The target is a bacterial mannose-6-phosphate isomerase type II C-terminal domain-containing protein.

Target sequence: MRTVEKPWGRELWWAQTPAYVAKILQVKAGQRLSLQYHKEKLESMYFAAGSGTLILGAETKEIEPGLAVTIEPGTIHRIIASSDVTVFEVSTPQVEDVVRVEDAYGRTLDPPRAV

Starting minibinder sequence: GEEDEDENSMSPEQEEVMRILGRLFKRFMKNVREGEGETGPSLDDMEDYLQIFIYYRNALEKAAKRPSKKQKKALRTLSYQIKAIKAAIKKRKQ

In silico complex, binder last:
């Protein structure tokens, strides 16, 4: 299992195969993750704990335990945590496939981080 | 009453997305105009910017079957922005 530290919390990568990747996201209360989308990566998120707001395309969903969504390629999304939020994420294996809208305010995007 | 306008209103969070896209669009056009060559966005960056706007417009169209006034204005704004970005990409490729 690999831990990746993020400004908003951390990711615990508990499975990685050629067919899929599985992570736990631990998001600190008050954090607003990047507004982003994926070109090819298909992912699903299960919110195991916490409260907040999920932007999913042009929809806005309340984060609460038991919320489950599938994020198709091209769907802009963002997690906004009111409390600490725990997310179980599974996806196809395109681990570097992230386009960050917030970081694209006409500035060079941050270099890719080790996943 | 006048509850029909609220049926398809944009949430504050979705209005924030439109503001983010507006700022992104302005910076994009400035960077394309001023940053040709090594300091401007690459063609790949320009295509990525374009996809952001296309994906959000498509999502809004799908979610807003009976769009409010705010949603209609957002769709028109997105269509204009997409057209402008496509034109800039086409010019860069020439």
């Amino acid at each position: 299992m690999r831990t990746v530290e993020k400004p908003w919390g951390r990711e615990l990568w508990w499975a990685q195969t050629p067919a899929y990747v599985a992570k736990i996201l631990q998001v600190k209360a008050g954090q607003r993750l990047s507004l982003q989308y994926h070109k090819e990566k298909l992912e699903s998120m299960y919110f195991a704990a916490g409260s907040g707001t999920l932007i999913l395309g042009a929809e806005t969903k309340e984060i609460e335990p038991g919320l489950a969504v599938t994020i198709e390629p091209g769907t802009i999304h963002r997690i906004i945590a009111s409390s600490d939020v725990t997310v179980f994420e599974v996806s196809t294996p395109q681990v570097e496939d992230v386009v960050r809208v917030e970081d694209a305010y006409g500035r060079t995007l941050d270099p890719p981080r080790a996943v | 009453g006048e509850e029909d306008e609220d049926e398809n209103s944009m949430s504050p969070e979705q209005e924030e997305v439109m503001r983010i896209l507006g700022r992104l669009f302005k910076r994009f056009m400035k960077n394309v105009r001023e940053g040709e060559g090594e300091t401007g966005p690459s063609l790949d960056d320009m295509e990525d910017y374009l996809q952001i706007f296309i994906y959000y417009r498509n999502a809004l169209e799908k979610a807003a079957k009976r769009p409010s006034k705010k949603q209609k204005k957002a769709l028109r704004t997105l269509s204009y922005q997409i057209k402008a970005i496509k034109a800039a990409i086409k010019k860069r490729k020439q």

All structures and binding outcomes here are predictions from modeled interfaces, not measurements.

## Round 1: Leu24, Ile52 and Leu60

Together, Leu24→Trp in the binder's helix 2 and Ile52→Met and Leu60→Trp in helix 3 were predicted to be strongly deleterious. Leu24 had rested against target Tyr105, Ile52 against target Tyr37 and Val101, and Leu60 against target Ala58. The variant had no reliable pose. Added bulk may have spoiled the fit, but no single substitution could be blamed.

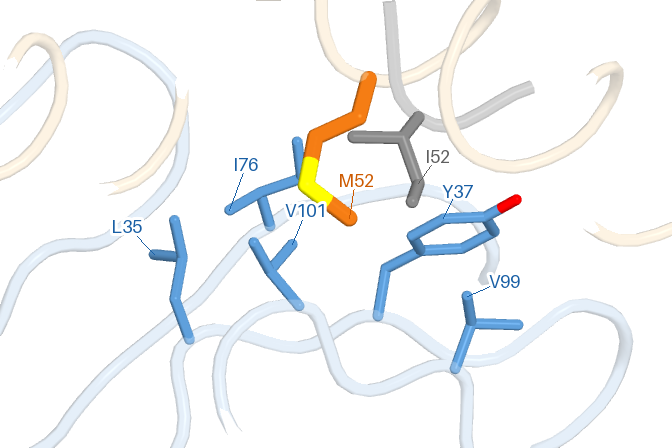
Ile52→Met, with the old side chain gray, the new one orange, and target Leu35, Tyr37, Ile76, Val99 and Val101 blue. Throughout, dashed lines are the polar contacts of just the one model drawn; only those that persist from model to model count as bonds in the text.

## Round 2: Glu16

Predicted affinity was much lower with Glu16→Phe in helix 2. The glutamate had formed salt bridges with target Arg32 and Arg78, which an uncharged ring cannot do. Losing them may explain why the binder could no longer be placed with confidence.

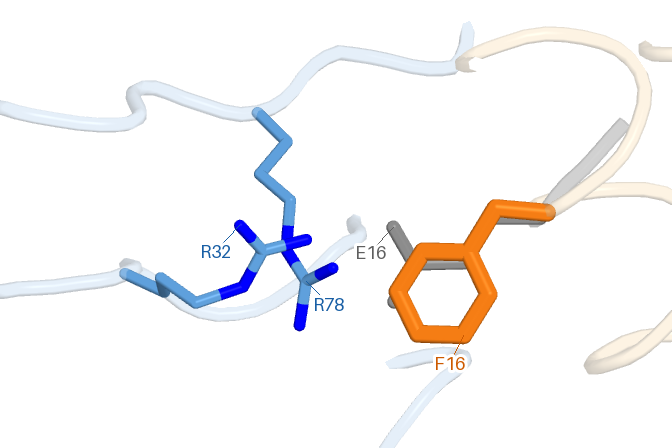
Glu16→Phe laid onto the earlier pose, beside target Arg32 and Arg78.

## Round 3: Ile20

Ile20→Trp, one turn along helix 2, was computed to be highly unfavorable. Isoleucine had made a hydrophobic contact with target Leu35. Tryptophan is hydrophobic too, but was perhaps too large for the space; no dependable structure emerged to confirm this.

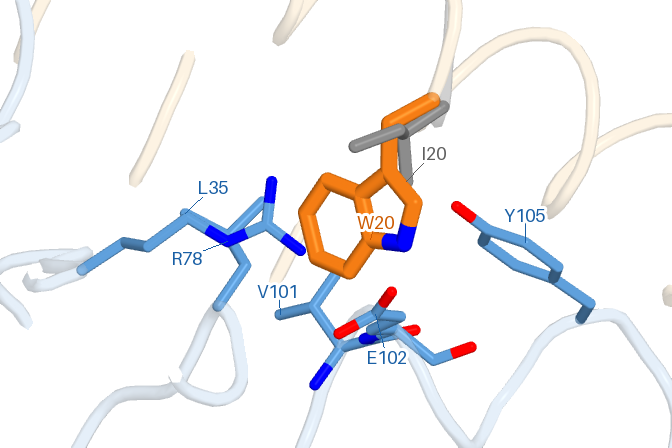
Ile20→Trp overlaid on the earlier pose, among target Leu35, Arg78, Val101, Glu102 and Tyr105.

## Round 4: Leu21

With Leu21→Lys in helix 2, predicted affinity was far lower. Leucine had only grazed target Val101, and the variant's placement was uncertain, so the contacts explained little. A charge may be costly in a partly buried spot.

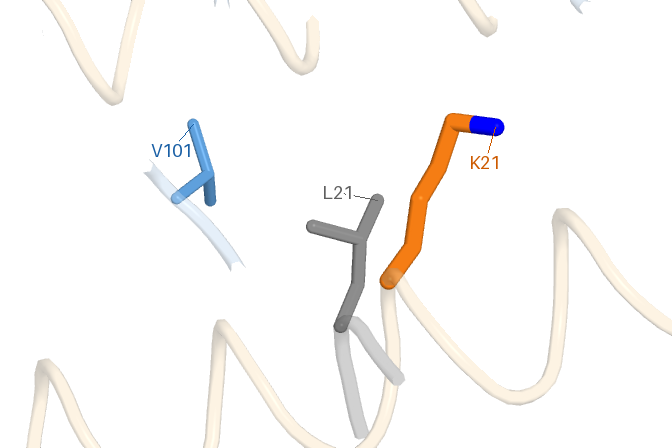
Leu21→Lys next to target Val101.

## Round 5: Arg23

The charge reversal Arg23→Glu in helix 2 was predicted to be severely deleterious. Arginine had no stable target partner, and the variant gave no trustworthy pose. The contacts did not explain the loss, although longer-range electrostatics could have contributed.

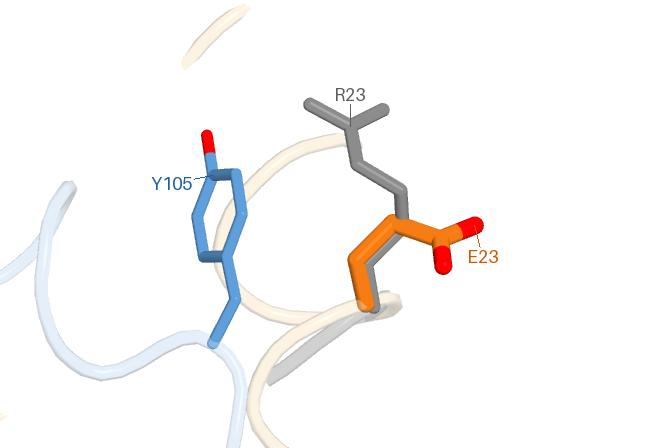
Arg23→Glu superimposed on the earlier pose, with target Tyr105.

## Round 6: Arg27

Further along helix 2, Arg27→Thr was computed to be very unfavorable. Despite lying near the like-charged target Arg107, the binder's arginine had leaned on target Tyr105 and hydrogen-bonded to its backbone. Threonine was probably too short to do the same, though the new complex was too uncertain to tell.

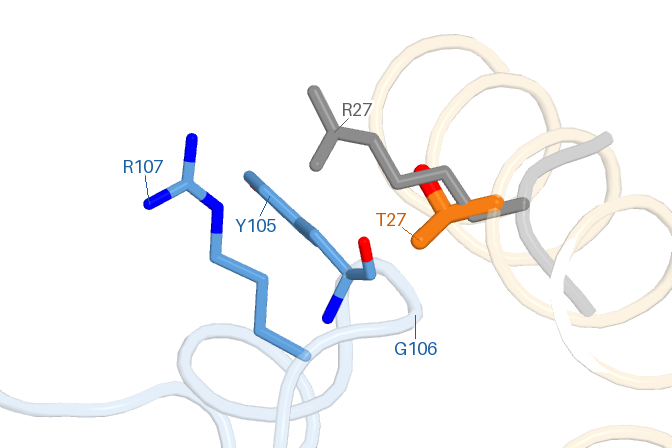
Arg27→Thr laid onto the earlier pose, near target Tyr105, Gly106 and Arg107.

## Round 7: Glu16

Glu16→Ile gave much lower predicted affinity, with no credible pose. Like phenylalanine, isoleucine could not replace the salt bridges to target Arg32 and Arg78. Similar results from two different hydrophobic shapes pointed to the missing charge.

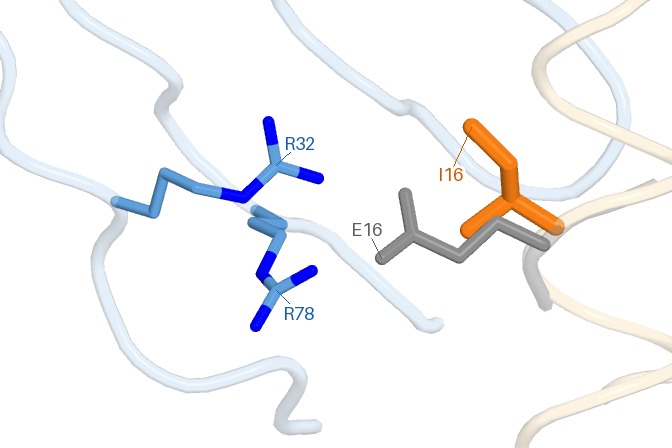
Glu16→Ile overlaid on the earlier pose, with target Arg32 and Arg78.

## Round 8: Glu13, Arg23 and Tyr49

Combining Glu13→Asp and Arg23→Asp in helix 2 with Tyr49→Gln in helix 3 was predicted to be deleterious. Only Glu13 had made steady contacts, against target Thr53, Ile55 and Thr60. The shorter aspartate might cover that patch less well, but the pose was unreliable and the effects inseparable. The starting design remained the running best.

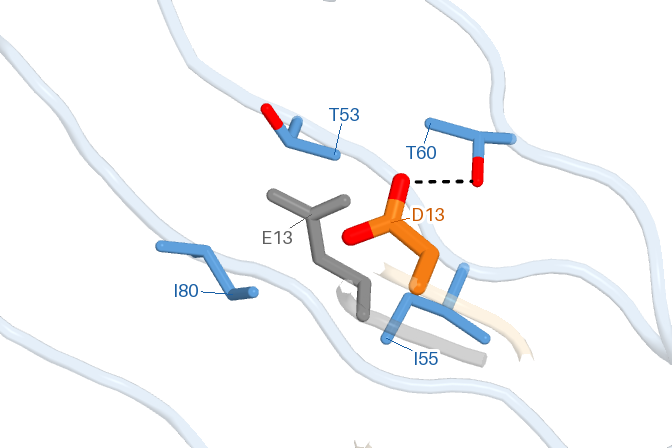
Glu13→Asp among target Thr53, Ile55, Thr60 and Ile80.

## Round 9: Leu24

With Leu24→Lys in helix 2, predicted affinity was far higher, and the variant became the running best. Where leucine had touched target Tyr105, lysine lay against target Val101 and hydrogen-bonded to its backbone. A long carbon chain ending in an amine suits that double role.

The binder also shifted, and its Arg23 gained a salt bridge to target Glu102, which may have added to the benefit. In exchange, binder Glu16 came near that same negative charge, Ser11 lost its hydrogen bond to target Thr60, and Gln14 lost a backbone hydrogen bond to target Gly57 and its packing against target Ala58.

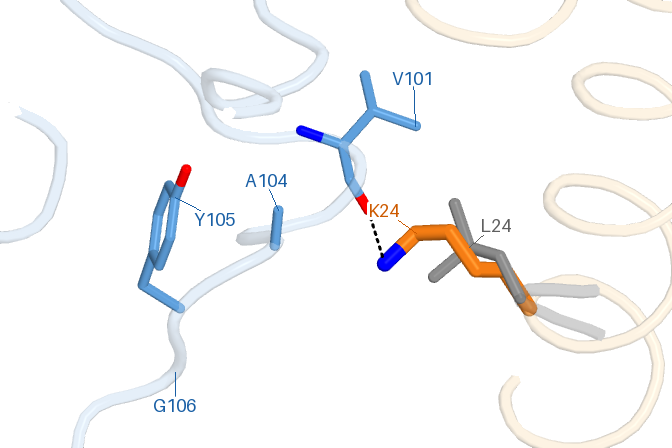
Leu24→Lys with target Val101, Ala104, Tyr105 and Gly106.

## Round 10: Tyr56

Made on the new running best, Tyr56→Phe in helix 3 was computed to be strongly unfavorable. Tyrosine had nestled against target Ala58 and Ile76, and removing just its hydroxyl left the binding arrangement uncertain. Those packing contacts did not account for so large an effect.

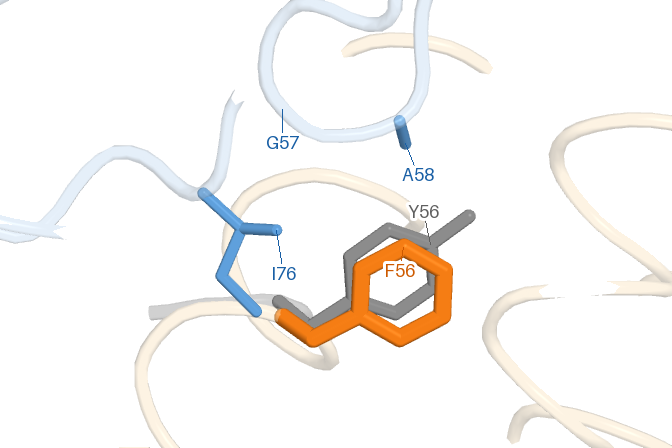
Tyr56→Phe beside target Gly57, Ala58 and Ile76.

## Round 11: Asp48

Asp48→Glu in helix 3 was predicted to be neutral and was not kept. The longer acid preserved the salt bridge to target Lys39 and added some packing against it, apparently too little to matter.

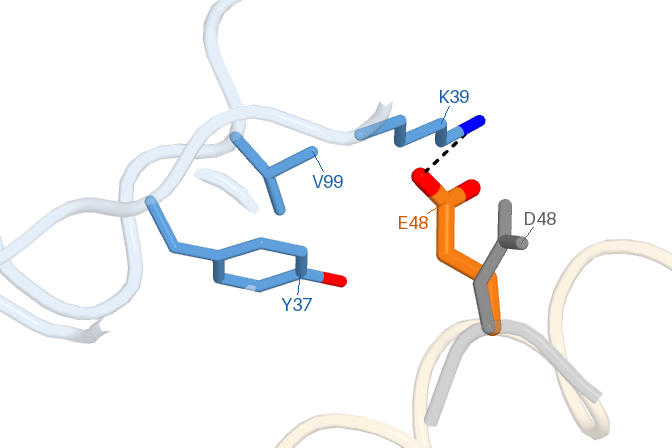
Asp48→Glu near target Tyr37, Lys39 and Val99.

## Round 12: Tyr55

Tyr55→Leu in helix 3 was predicted to be beneficial, and it joined Lys24 in the running best. Leucine kept tyrosine's contacts with target Tyr37 and Gly74, suggesting that a ring was unnecessary. Binder Ala63 now met target Glu59, while Ile52 lost touch with target Tyr37. The smaller side chain may have let the helix settle more comfortably.

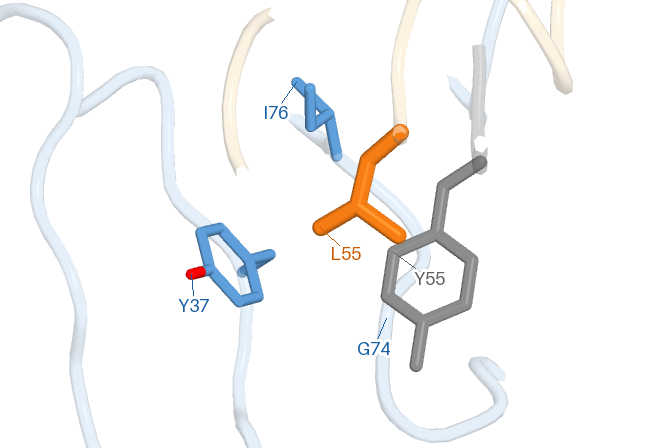
Tyr55→Leu with target Tyr37, Gly74 and Ile76.

## Round 13: Glu2, Lys24 and Leu60

Glu2→Gln in the N-terminal loop, Lys24→Asp and Leu60→Arg together gave far lower predicted affinity. In the running best, Lys24 now also formed a salt bridge with target Asp110. Aspartate still touched target Val101 but lost both that bridge and the backbone hydrogen bond.

Arg60 retained leucine's contact with target Ala58, and position 2 had no steady partner either way. The pose shifted, separating binder Glu13 from target Ile55 among other changes. The charge reversal was a plausible cause, but was not tested alone.

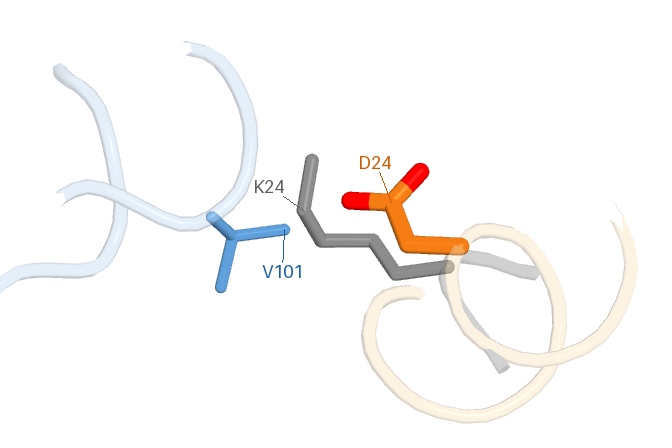
Lys24→Asp beside target Val101, with the old binder laid onto the new pose.

## Round 14: Glu16

Glu16→His was computed to be unfavorable. Histidine removed the like-charge pairing with target Glu102, but only brushed target Arg32 and Arg78, where glutamate had formed salt bridges. Their attraction seemed to outweigh the nearby repulsion, consistent with both earlier replacements here.

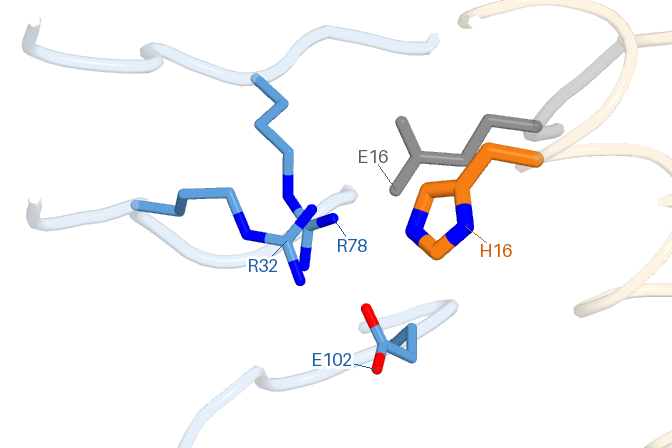
Glu16→His among target Arg32, Arg78 and Glu102.

## Round 15: Gly35, Ile52 and Ala59

The loop substitution Gly35→Tyr, with Ile52→Gln and Ala59→Arg in helix 3, was predicted to be highly deleterious. Gly35 had no regular target contact, Ile52 had met target Val101, and Ala59 had fitted against target Gly57 and Ala58. Polarity at 52 or bulk at 59 could have disrupted packing, but without a reliable pose the cause stayed open.

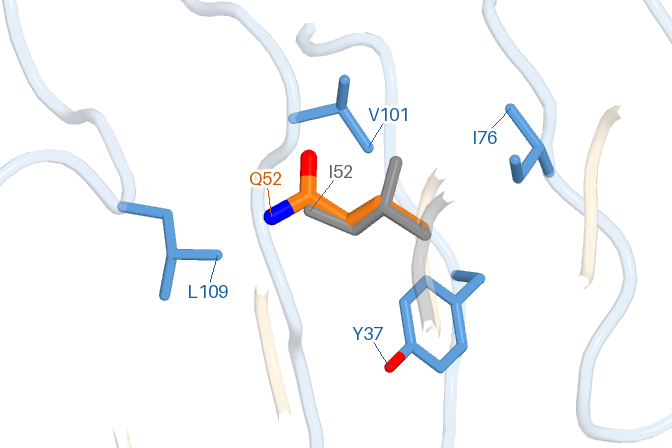
Ile52→Gln superimposed on the earlier pose, with target Tyr37, Ile76, Val101 and Leu109.

## Round 16: Lys24

Predicted affinity was lower after Lys24→Ala. Alanine only skimmed target Val101 and Leu109, giving up lysine's backbone hydrogen bond and its salt bridge to target Asp110. New packing by binder Ile20, Asp48 and Ile52 apparently did not compensate. Alongside the leucine comparison, this suggested that the charged tip mattered.

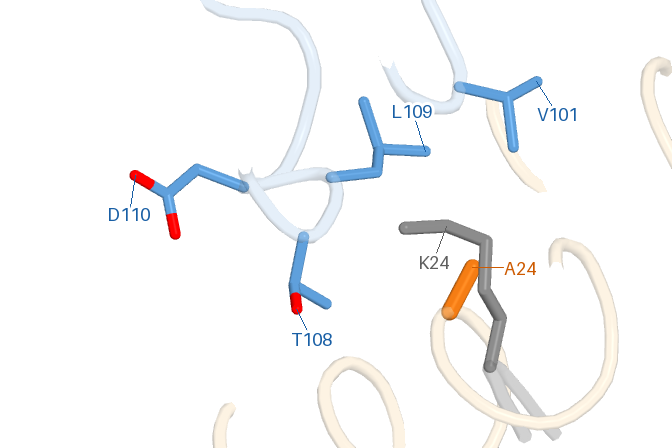
Lys24→Ala near target Val101, Thr108, Leu109 and Asp110.

## Round 17: Glu2, Gln14 and Asp48

As a set, Glu2→Asp, Gln14→Arg in helix 2 and Asp48→Asn were computed to be unfavorable. Position 2 still lacked a partner, and Arg14 kept glutamine's hydrogen bond to the backbone of target Ala58. Asn48 traded the salt bridge with target Lys39 for contact with target Leu109. Elsewhere, binder Ile20 gained target Leu35 as a neighbor and Ala63 lost target Glu59. No one change could be singled out.

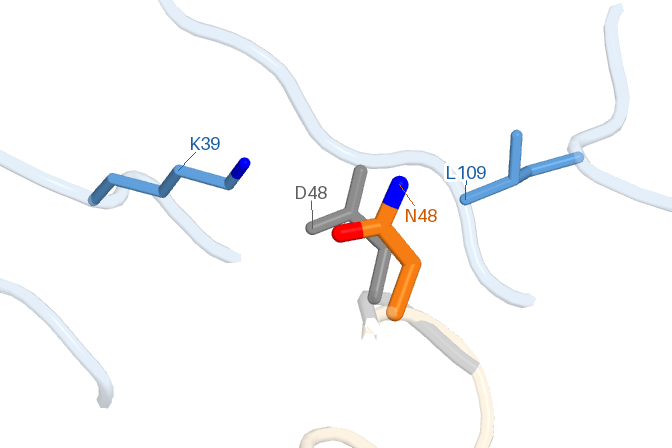
Asp48→Asn with target Lys39 and Leu109.

## Round 18: Gln14

Gln14→Phe left predicted affinity much lower. Glutamine had hydrogen-bonded to the backbone of target Ala58, whereas phenylalanine found no lasting contact. This target loop appeared to favor a polar partner.

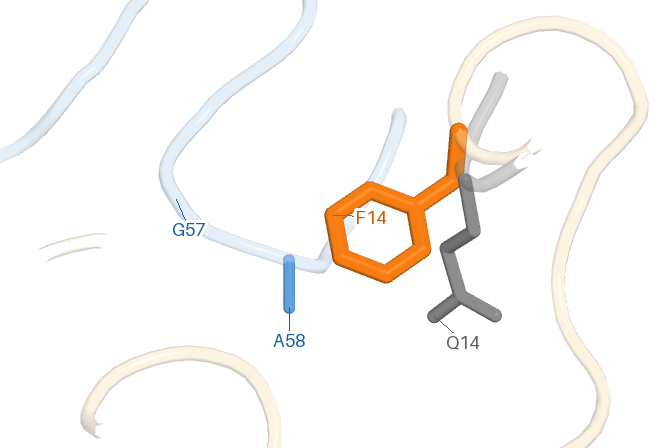
Gln14→Phe beside target Gly57 and Ala58.

## Round 19: Gly40, Asp48 and Tyr49

The loop substitution Gly40→Arg, with Asp48→Glu and Tyr49→Val in helix 3, was predicted to be beneficial, and all three were kept. In a shifted pose, Glu48 rested against target Val99 instead of bridging to target Lys39. Tyr49 had grazed target Asp110, while Val49 and both residues at position 40 lacked steady contacts.

Binder Ile20 gained packing with target Leu35 and Ile52 with target Val99, while Lys24 lost its hydrogen bond to target Val101. Asp48→Glu had been neutral in an earlier background, so the gain probably depended on other substitutions.

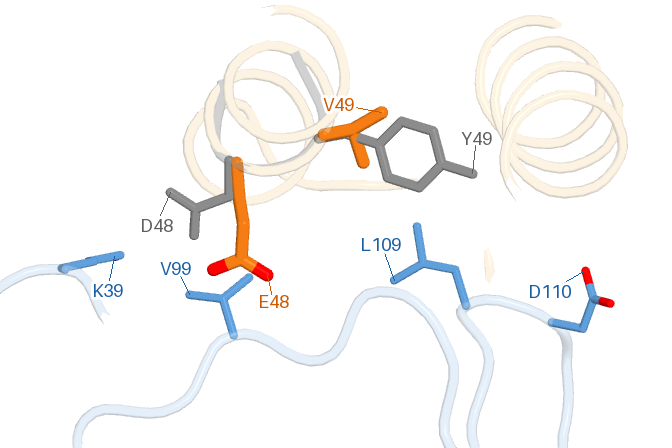
Asp48→Glu and Tyr49→Val with target Lys39, Val99, Leu109 and Asp110.

## The overall best

The best design carried Leu24→Lys, Gly40→Arg, Asp48→Glu, Tyr49→Val and Tyr55→Leu. Its interface was confidently modeled, and its predicted affinity was far higher than that of the start.

Final sequence: GEEDEDENSMSPEQEEVMRILGRKFKRFMKNVREGEGETRPSLDDMEEVLQIFILYRNALEKAAKRPSKKQKKALRTLSYQIKAIKAAIKKRKQ

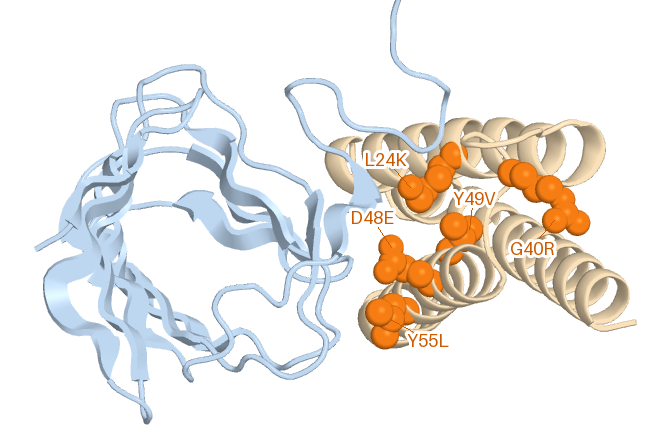
The whole final complex, with the target pale blue, the binder pale orange and the side chains that differ from the start as orange spheres.

## What this target wants

On binder helix 2, the predictions favored glutamate at 16 for target Arg32 and Arg78, arginine at 23 for target Glu102, and a hydrogen-bonding side chain at 14 for the backbone of target Ala58. Mid-sized hydrophobic residues at 17 and 20 covered target Leu35, while Glu13 lay across target Thr53, Ile55 and Thr60. Lysine was preferred at 24, although its contacts did not persist in the final pose.

On helix 3, they favored isoleucine at 52 against target Val99 and Val101, leucine at 55 against target Tyr37 and Gly74, and tyrosine at 56 against target Ala58 and Ile76. Either acid served at 48, and binder Ala59, Leu60 and Ala63 lined the target loop around Ala58.

The predictions argued against removing the charge at 16, reversing it at 23 or adding one at 21. They also disfavored tryptophan at 20, threonine at 27, and phenylalanine at 14 or 56.